The target was a response regulatory domain-containing protein from Alphaproteobacteria.

Target sequence: MQPSSIIGVVDDDPGIRGSIDSFIRSNGMATMGFESAEDLLASGAQDALACIVTDIHMPGLSGLDLQREMARLGWPHPIILMTAFPTPETRDQAMRAGAIAFLTKPIDPDDLLDAIESVTRR

Starting minibinder sequence: SAFEIEKEYLKIKKERRKKINELLKELEKILGEKEFLRILFLIMIRDQTIDAYIEHGIEKLKEEERANQ

Computed backbone of the complex, before any changes:
């Protein structure tokens, strides 16, 4: 199942999205990039994605809004959230809603990779 | 003013990103691909994190200026 695993990467900064994409690919996985939560939700690409990595703080819908909308739409994807501004409230909200990881920026690349591999290798 | 501070910040942000990209091009020449991409990730995420803190502070200043009008 590994060769069909594609990681969705949602971040409004194309440089950051590109660096995450290149790092994930260098570790043997494929990626699809989205500049916003809205773009992902409208893409029709979700059935190809094994996991979604998203920034929380984006223009328009936040990563937490994305998580809520995925739940409303019945999307089963594991979600990994990234933020520079963690609070116990937002961490609890994300984890109760089923996030597989809540990562505080600046992100250790190994922590991101571990979170992704926890759901793509099985 | 908050808008004047924001204008100067955006100029500095653009120049900082340009210089970081120039340095990354030099690092790419001497590092292996996997090592380079790991460092690229680290640098870009840390740069974004700094920007997130500065932009948060500018937004708070804008809110304070609006509340004082």
């Amino acid at each position: 199942m590994q060769p069909s695993s594609i990681i969705g990467v949602v971040d409004d900064d194309p440089g950051i999205r590109g660096s995450i994409d290149s790092f994930i690919r260098s570790n043997g996985m494929a990626t699809m990039g989205f500049e916003s939560a809205e773009d992902l939700l409208a893409s029709g690409a979700q059935d190809a994605l094994a996991c979604i990595v998203t920034d929380i703080h984006m223009p328009g819908l936040s990563g937490l809004d994305l998580q809520r909308e995925m739940a409303r739409l019945g999307w089963p994807h594991p979600i990994i959230l990234m933020t520079a501004f963690p609070t116990p409230e937002t961490r609890d909200q994300a984890m109760r809603a089923g996030a597989i990881a809540f990562l505080t920026k600046p992100i250790d690349p190994d922590d991101l990779l571990d979170a992704i591999e926890s759901v793509t290798r099985r | 003013s908050a808008f004047e501070i924001e204008k100067e910040y955006l100029k500095i942000k653009k120049e900082r990103r340009k210089k970081i990209n120039e340095l990354l091009k030099e690092l790419e020449k001497i590092l292996g691909e996997k090592e380079f991409l790991r460092i690229l990730f680290l640098i870009m995420i840390r740069d974004q994190t700094i920007d997130a803190y500065i932009e948060h502070g500018i937004e708070k200043l804008k809110e304070e200026e609006r509340a004082n009008q």

Every structure and effect reported here came from computational prediction of the complex, and none was measured.

## Mutant 1: positions 34 and 44

The binder edits Lys34→Arg and Met44→Leu together gave a poorer predicted binder than the starting design, which remained the baseline. Both sat on the binder's second helix, where Lys34 had only grazed target Ser26 and Asn27, while Met44 had lain against target Gly15, Ile16 and Ser19. The mutant could not be placed reliably on the target. Branched leucine may have fitted that surface less well than flexible methionine, but the two edits were not separated.

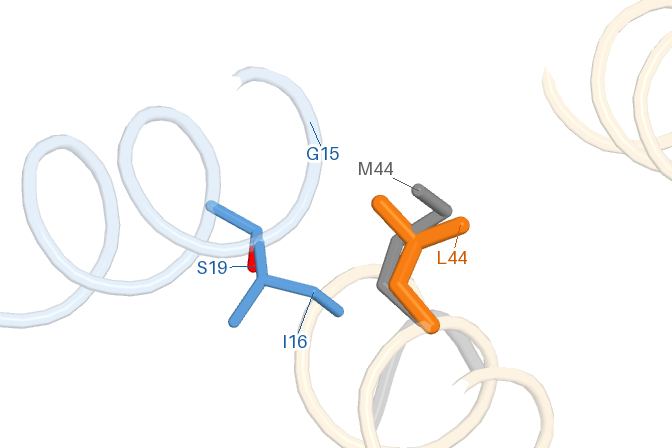
Met44→Leu near target Gly15, Ile16 and Ser19, with the old side chain in gray, the new one in orange and target residues in blue. Here and below, any dashes link polar atoms that lie close in one sampled model; only those that persist from model to model count as bonds in the text.

## Mutant 2: position 37

With Leu37→Ala, in the second helix, predicted affinity rose sharply, and this mutant became the baseline. Alanine rested on target Ser22 just as leucine had, while binder Ile45 traded its contact with target Pro106 for one with Lys105. A plausible reading was that leucine had been too bulky here, and that a lone methyl group let the helix settle more comfortably.

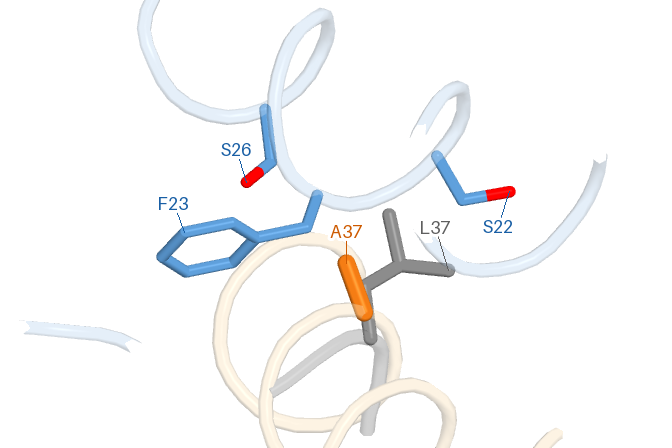
Leu37→Ala beside target Ser22, Phe23 and Ser26.

## Mutant 3: positions 34 and 53

Lys34→Ser and Tyr53→His were predicted to be tolerated as a pair, with no gain, and were not kept. Serine brushed target Ser26, where lysine had lightly touched both Ser26 and Asn27. Histidine preserved tyrosine's contact with target Phe85, suggesting that a smaller ring could serve there. Elsewhere, target Phe23 lost its contact with binder Phe41 and gained one with binder Arg38.

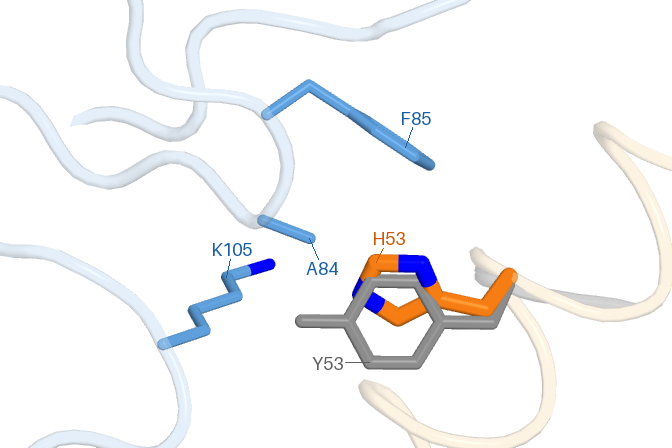
Tyr53→His with target Ala84, Phe85 and Lys105.

## Mutant 4: position 41

Phe41→Trp was strongly disfavored by the calculation, so the baseline stood. From the second helix, phenylalanine had reached into a hydrophobic patch formed by target Ile20, Phe23, Ile107, Pro109 and Leu112. No dependable bound arrangement emerged with tryptophan. Its fused rings were probably too large for a site that already closely surrounded a single ring.

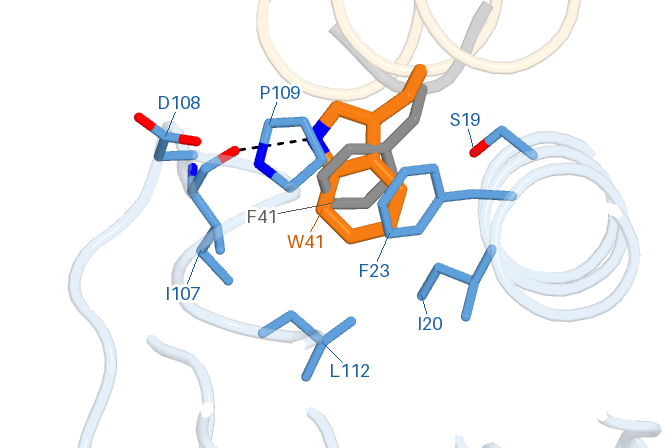
Phe41→Trp among target Ile20, Phe23, Ile107, Pro109 and Leu112.

## Mutant 5: positions 44 and 49

Combining Met44→Phe with Thr49→Phe made the design much less likely to bind, by the model, and both edits were dropped. In the baseline, binder Met44 lay on target Gly15 and Ser19, and binder Thr49 on target Lys105. The mutant's placement was too uncertain to assign new contacts. A rigid ring at either position could have held the second helix away from the target, though the damage could not be traced to one edit.

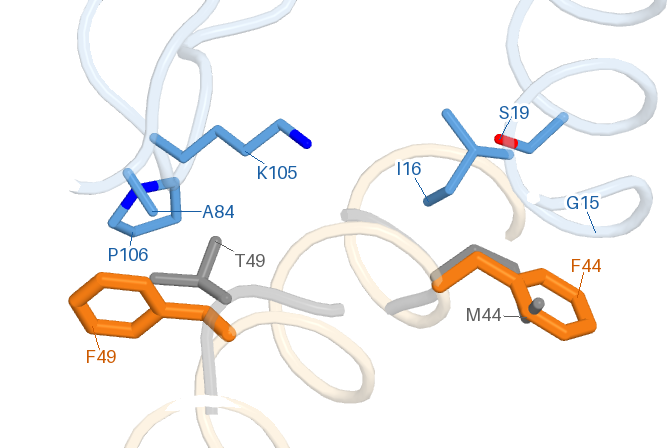
Met44→Phe and Thr49→Phe with target Gly15, Ile16, Ser19, Ala84, Lys105 and Pro106.

## Mutant 6: position 46

Arg46→Phe left predicted affinity about level and was not adopted. Both side chains leaned on target Pro106 from the second helix. Binder Ile45 gained contacts with target Ile16 and Pro106, and binder Tyr53 gained a hydrogen bond to the backbone of target Ala84, while binder Gln48 lost its hydrogen bond to target Asp11. These shifts may have offset one another, and arginine's charge appeared dispensable.

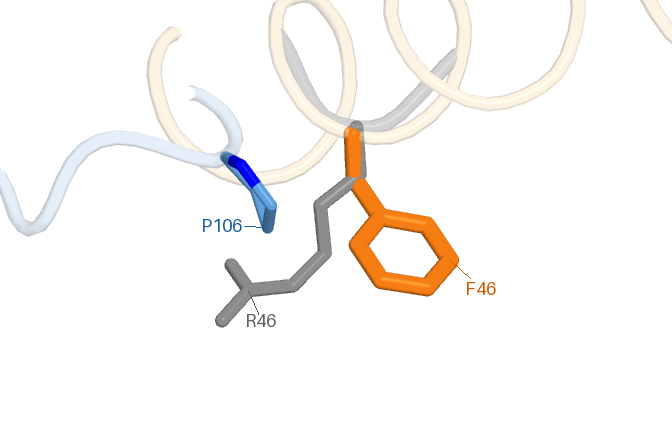
Arg46→Phe next to target Pro106.

## Mutant 7: positions 45 and 52

Ile45→Met and Ala52→Asp, both in the second helix, produced a better predicted binder and entered the baseline together. Methionine kept isoleucine's contacts with target Lys105 and Ile107 and added Pro106, which binder Thr49 now also touched. Aspartate kept alanine's contact with target Phe85, added Ala84 and formed a salt bridge with Lys105, although it also came close to the negative charge of target Asp55. The extra packing, the salt bridge or both presumably outweighed that repulsion, but neither edit was tested alone.

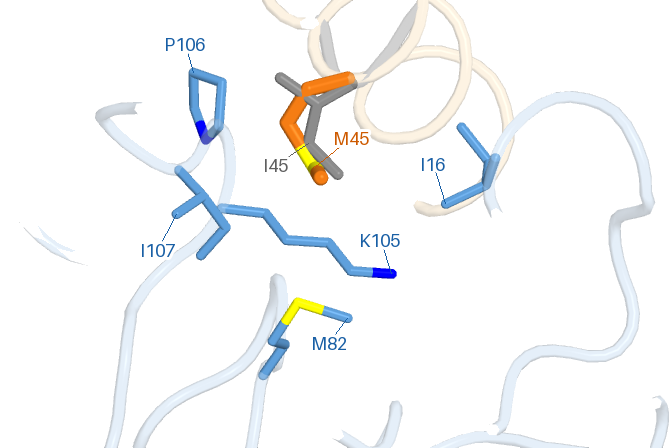
Ile45→Met with target Ile16, Met82, Lys105, Pro106 and Ile107.

## Mutant 8: position 48

The calculation neither favored nor disfavored Gln48→Asp, and glutamine stayed. This second-helix residue had hydrogen-bonded to target Asp11 and Lys105 while resting against Ile16. Aspartate retained the Ile16 contact and made a salt bridge with Lys105, but placed its charge near target Asp11, Asp13 and Asp55. Attraction to the lysine and repulsion from the acidic cluster likely cancelled out.

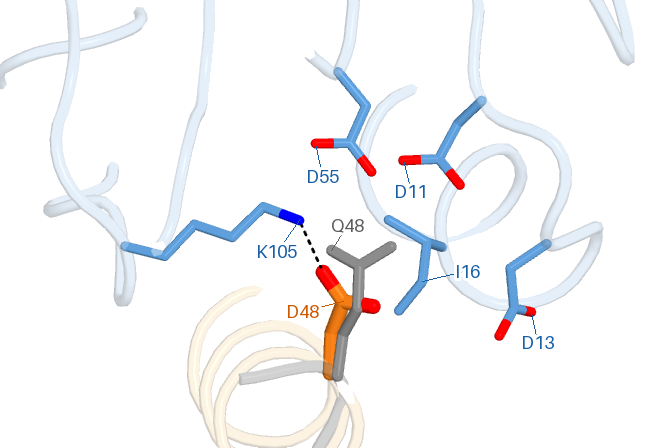
Gln48→Asp among target Asp11, Asp13, Ile16, Asp55 and Lys105.

## Mutant 9: positions 17 and 49

After Arg17→Lys and Thr49→Asp, predicted affinity fell steeply, and neither edit was retained. Arg17, on the binder's first helix, had formed a salt bridge with target Asp13, whereas lysine found no lasting partner. Aspartate only skimmed target Lys105 and Pro106, against which threonine had packed.

Binder Met45 also exchanged target Lys105 for Ile20, binder Gln48 lost its hydrogen bond to target Asp11, and binder Asp52 no longer sat close to target Asp55. Lysine's shorter reach and the cost of putting a carboxylate at a packing position were both possible causes of the fall.

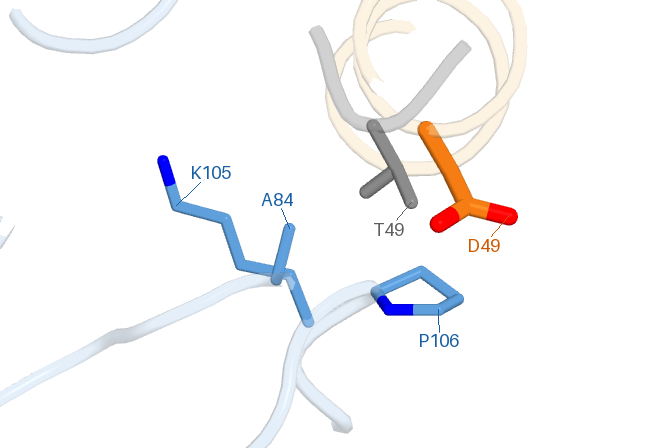
Thr49→Asp beside target Ala84, Lys105 and Pro106.

## Mutant 10: positions 38 and 52

The second-helix pair Arg38→Lys and Asp52→Ser was predicted to be damaging, leaving the baseline unchanged. Lysine reproduced arginine's contact with target Pro109 and its salt bridge with Asp110. Serine still touched target Phe85 and removed the charge beside Asp55, but gave up the Ala84 contact and the salt bridge with Lys105. The contacts pointed toward binder position 52 as the source of the loss, without excluding a cost at position 38.

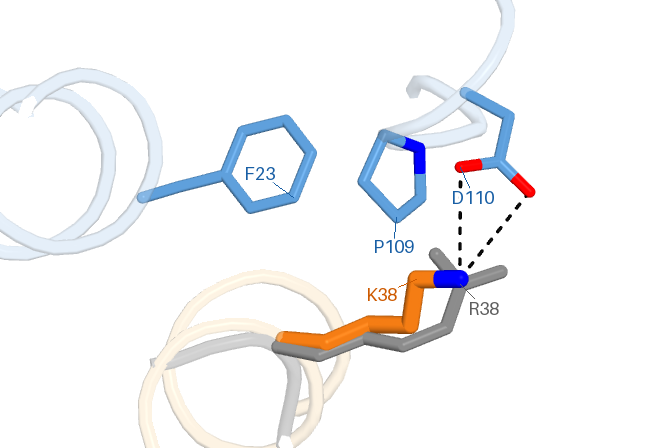
Arg38→Lys with target Phe23, Pro109 and Asp110.

## Mutant 11: position 46

With Arg46→Met, the design was about as likely to bind as the baseline, by the model, and the edit was set aside. Methionine took over arginine's contact with target Pro106, and no other contact changed. A proline ring offers mostly nonpolar surface, which methionine and the hydrocarbon stem of arginine could probably cover equally well.

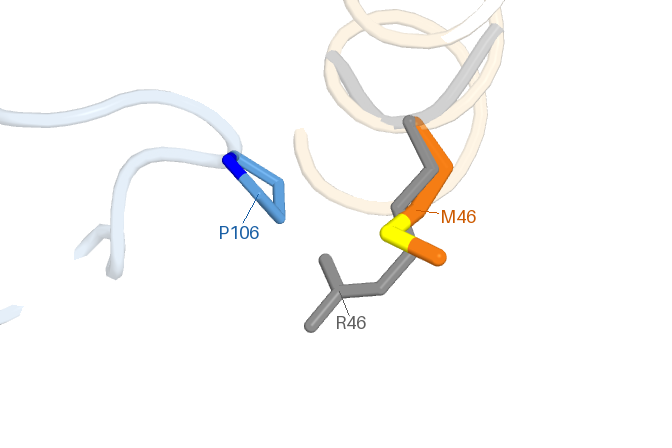
Arg46→Met beside target Pro106.

## Mutant 12: position 46

Arg46→Leu gave neither a better nor a poorer predicted binder, so arginine remained. Leucine, too, rested on target Pro106. Charged, aromatic, flexible and branched side chains had now all made this contact with similar outcomes, which suggested that the position asked little of side-chain shape or charge.

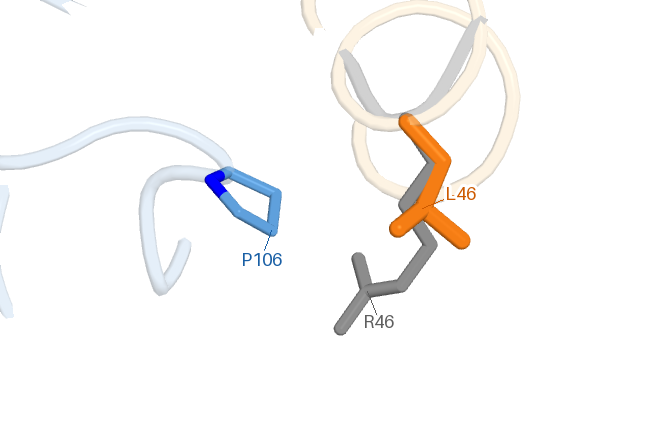
Arg46→Leu near target Pro106.

## Mutant 13: position 6

Glu6→Tyr, in the first helix, was predicted to be severely damaging and was discarded. Neither side chain made a persistent contact with the target, and the only other difference was that binder Lys34 settled against target Ser26. The contacts did not explain this result.

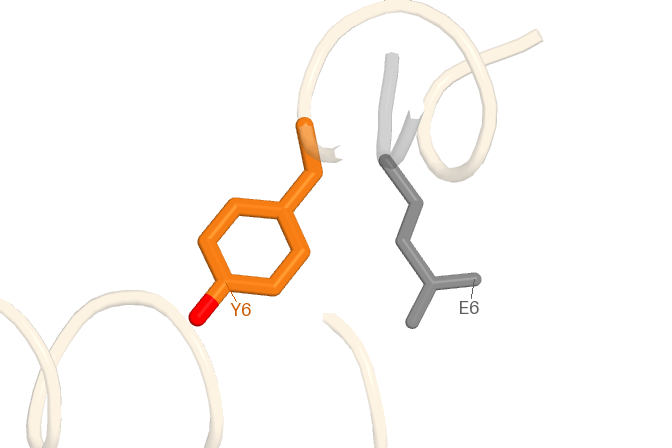
Glu6→Tyr on the binder, with no target residue near enough to be drawn.

## Mutant 14: position 40

Leu40→Met made no appreciable difference to predicted affinity and was not carried forward. At this second-helix position, leucine and methionine each touched only target Ser19. Exchanging one nonpolar side chain for another apparently offered nothing new to that small, polar neighbor.

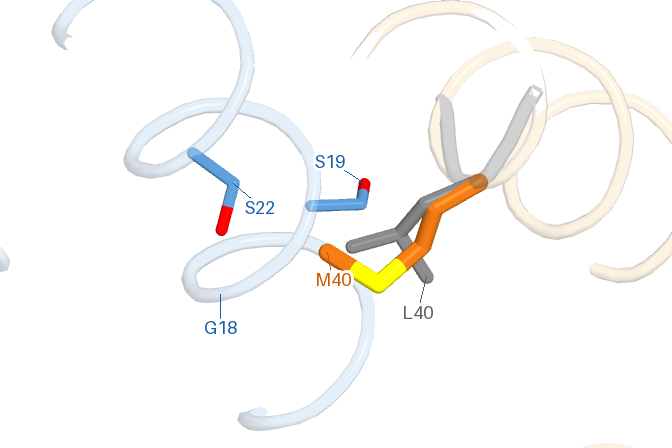
Leu40→Met with target Gly18, Ser19 and Ser22.

## Mutant 15: position 40

Leu40→Arg was favored by the calculation and joined the baseline. Arginine kept leucine's contact with target Ser19, extended over Gly18 and hydrogen-bonded to Ser22. In addition, binder Arg38 met target Phe23, binder Gln48 packed against target Lys105, and binder Met45 shifted from target Lys105 to Ile20. Since methionine had brought no gain at position 40, the benefit probably came from arginine's greater reach and its polar tip, which suited a serine hydroxyl.

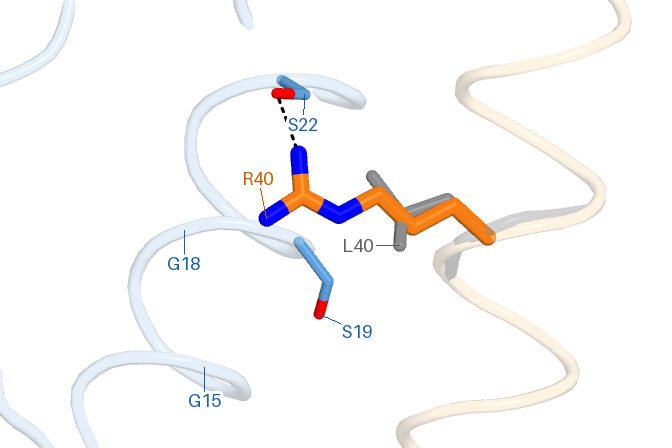
Leu40→Arg with target Gly15, Gly18, Ser19 and Ser22.

## Mutant 16: position 56

His56→Arg was predicted to be tolerated but not advantageous, and the baseline kept histidine. Either side chain lay against target Phe85 from the second helix, while binder Met45 moved back from target Ile20 to Lys105. Both residues end in flat groups that can rest on an aromatic ring, which may explain the similar outcome.

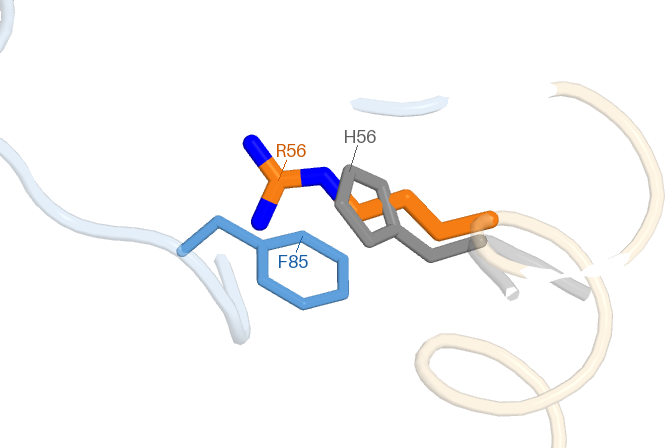
His56→Arg next to target Phe85.

## The final design

Mutant 15 was the best design overall and a far better predicted binder than the start, with a confidently modelled interface. It carried Leu37→Ala, Leu40→Arg, Ile45→Met and Ala52→Asp.

Final sequence: SAFEIEKEYLKIKKERRKKINELLKELEKILGEKEFARIRFLIMMRDQTIDDYIEHGIEKLKEEERANQ

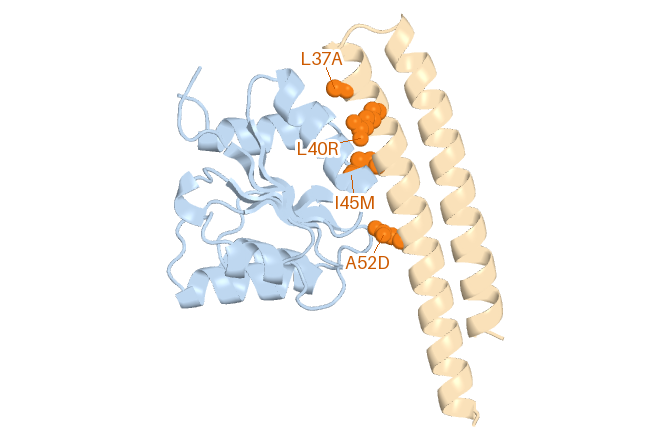
The whole final complex, with the target in pale blue, the binder in pale orange and the side chains that differ from the start as orange spheres.

## What the target wanted from a binder

The predictions favored an interface carried by the binder's second helix, with a nonpolar center of the appropriate size. Binder Phe41 occupied the patch around target Ile20, Phe23 and Ile107, flanked by binder Met44 over target Gly15, Ile16 and Ser19 and binder Met45 beside target Pro106. Near target Ser22, the calculation preferred small alanine at binder position 37 and long, hydrogen-bonding arginine at position 40.

Around that center, the favored design paired opposite charges: binder Arg17 with target Asp13, binder Arg38 with target Asp110, and binder Asp52 with target Lys105, although the gain with Asp52 was seen only alongside Met45. Neutral glutamine at binder position 48 served as well as aspartate beside the target's acidic cluster. Binder positions 46, 53 and 56 accepted the alternatives tried, all of which kept contact with target Pro106 or Phe85.

The predictions argued against leucine at binder position 37, tryptophan at 41 and, for no evident reason, tyrosine at 6. Other warnings applied only to pairs of binder residues: Arg34 with Leu44, Phe44 with Phe49, Lys17 with Asp49, and Lys38 with Ser52. Overall, they favored preserving the salt bridges and avoiding extra aromatic bulk in the middle of the interface.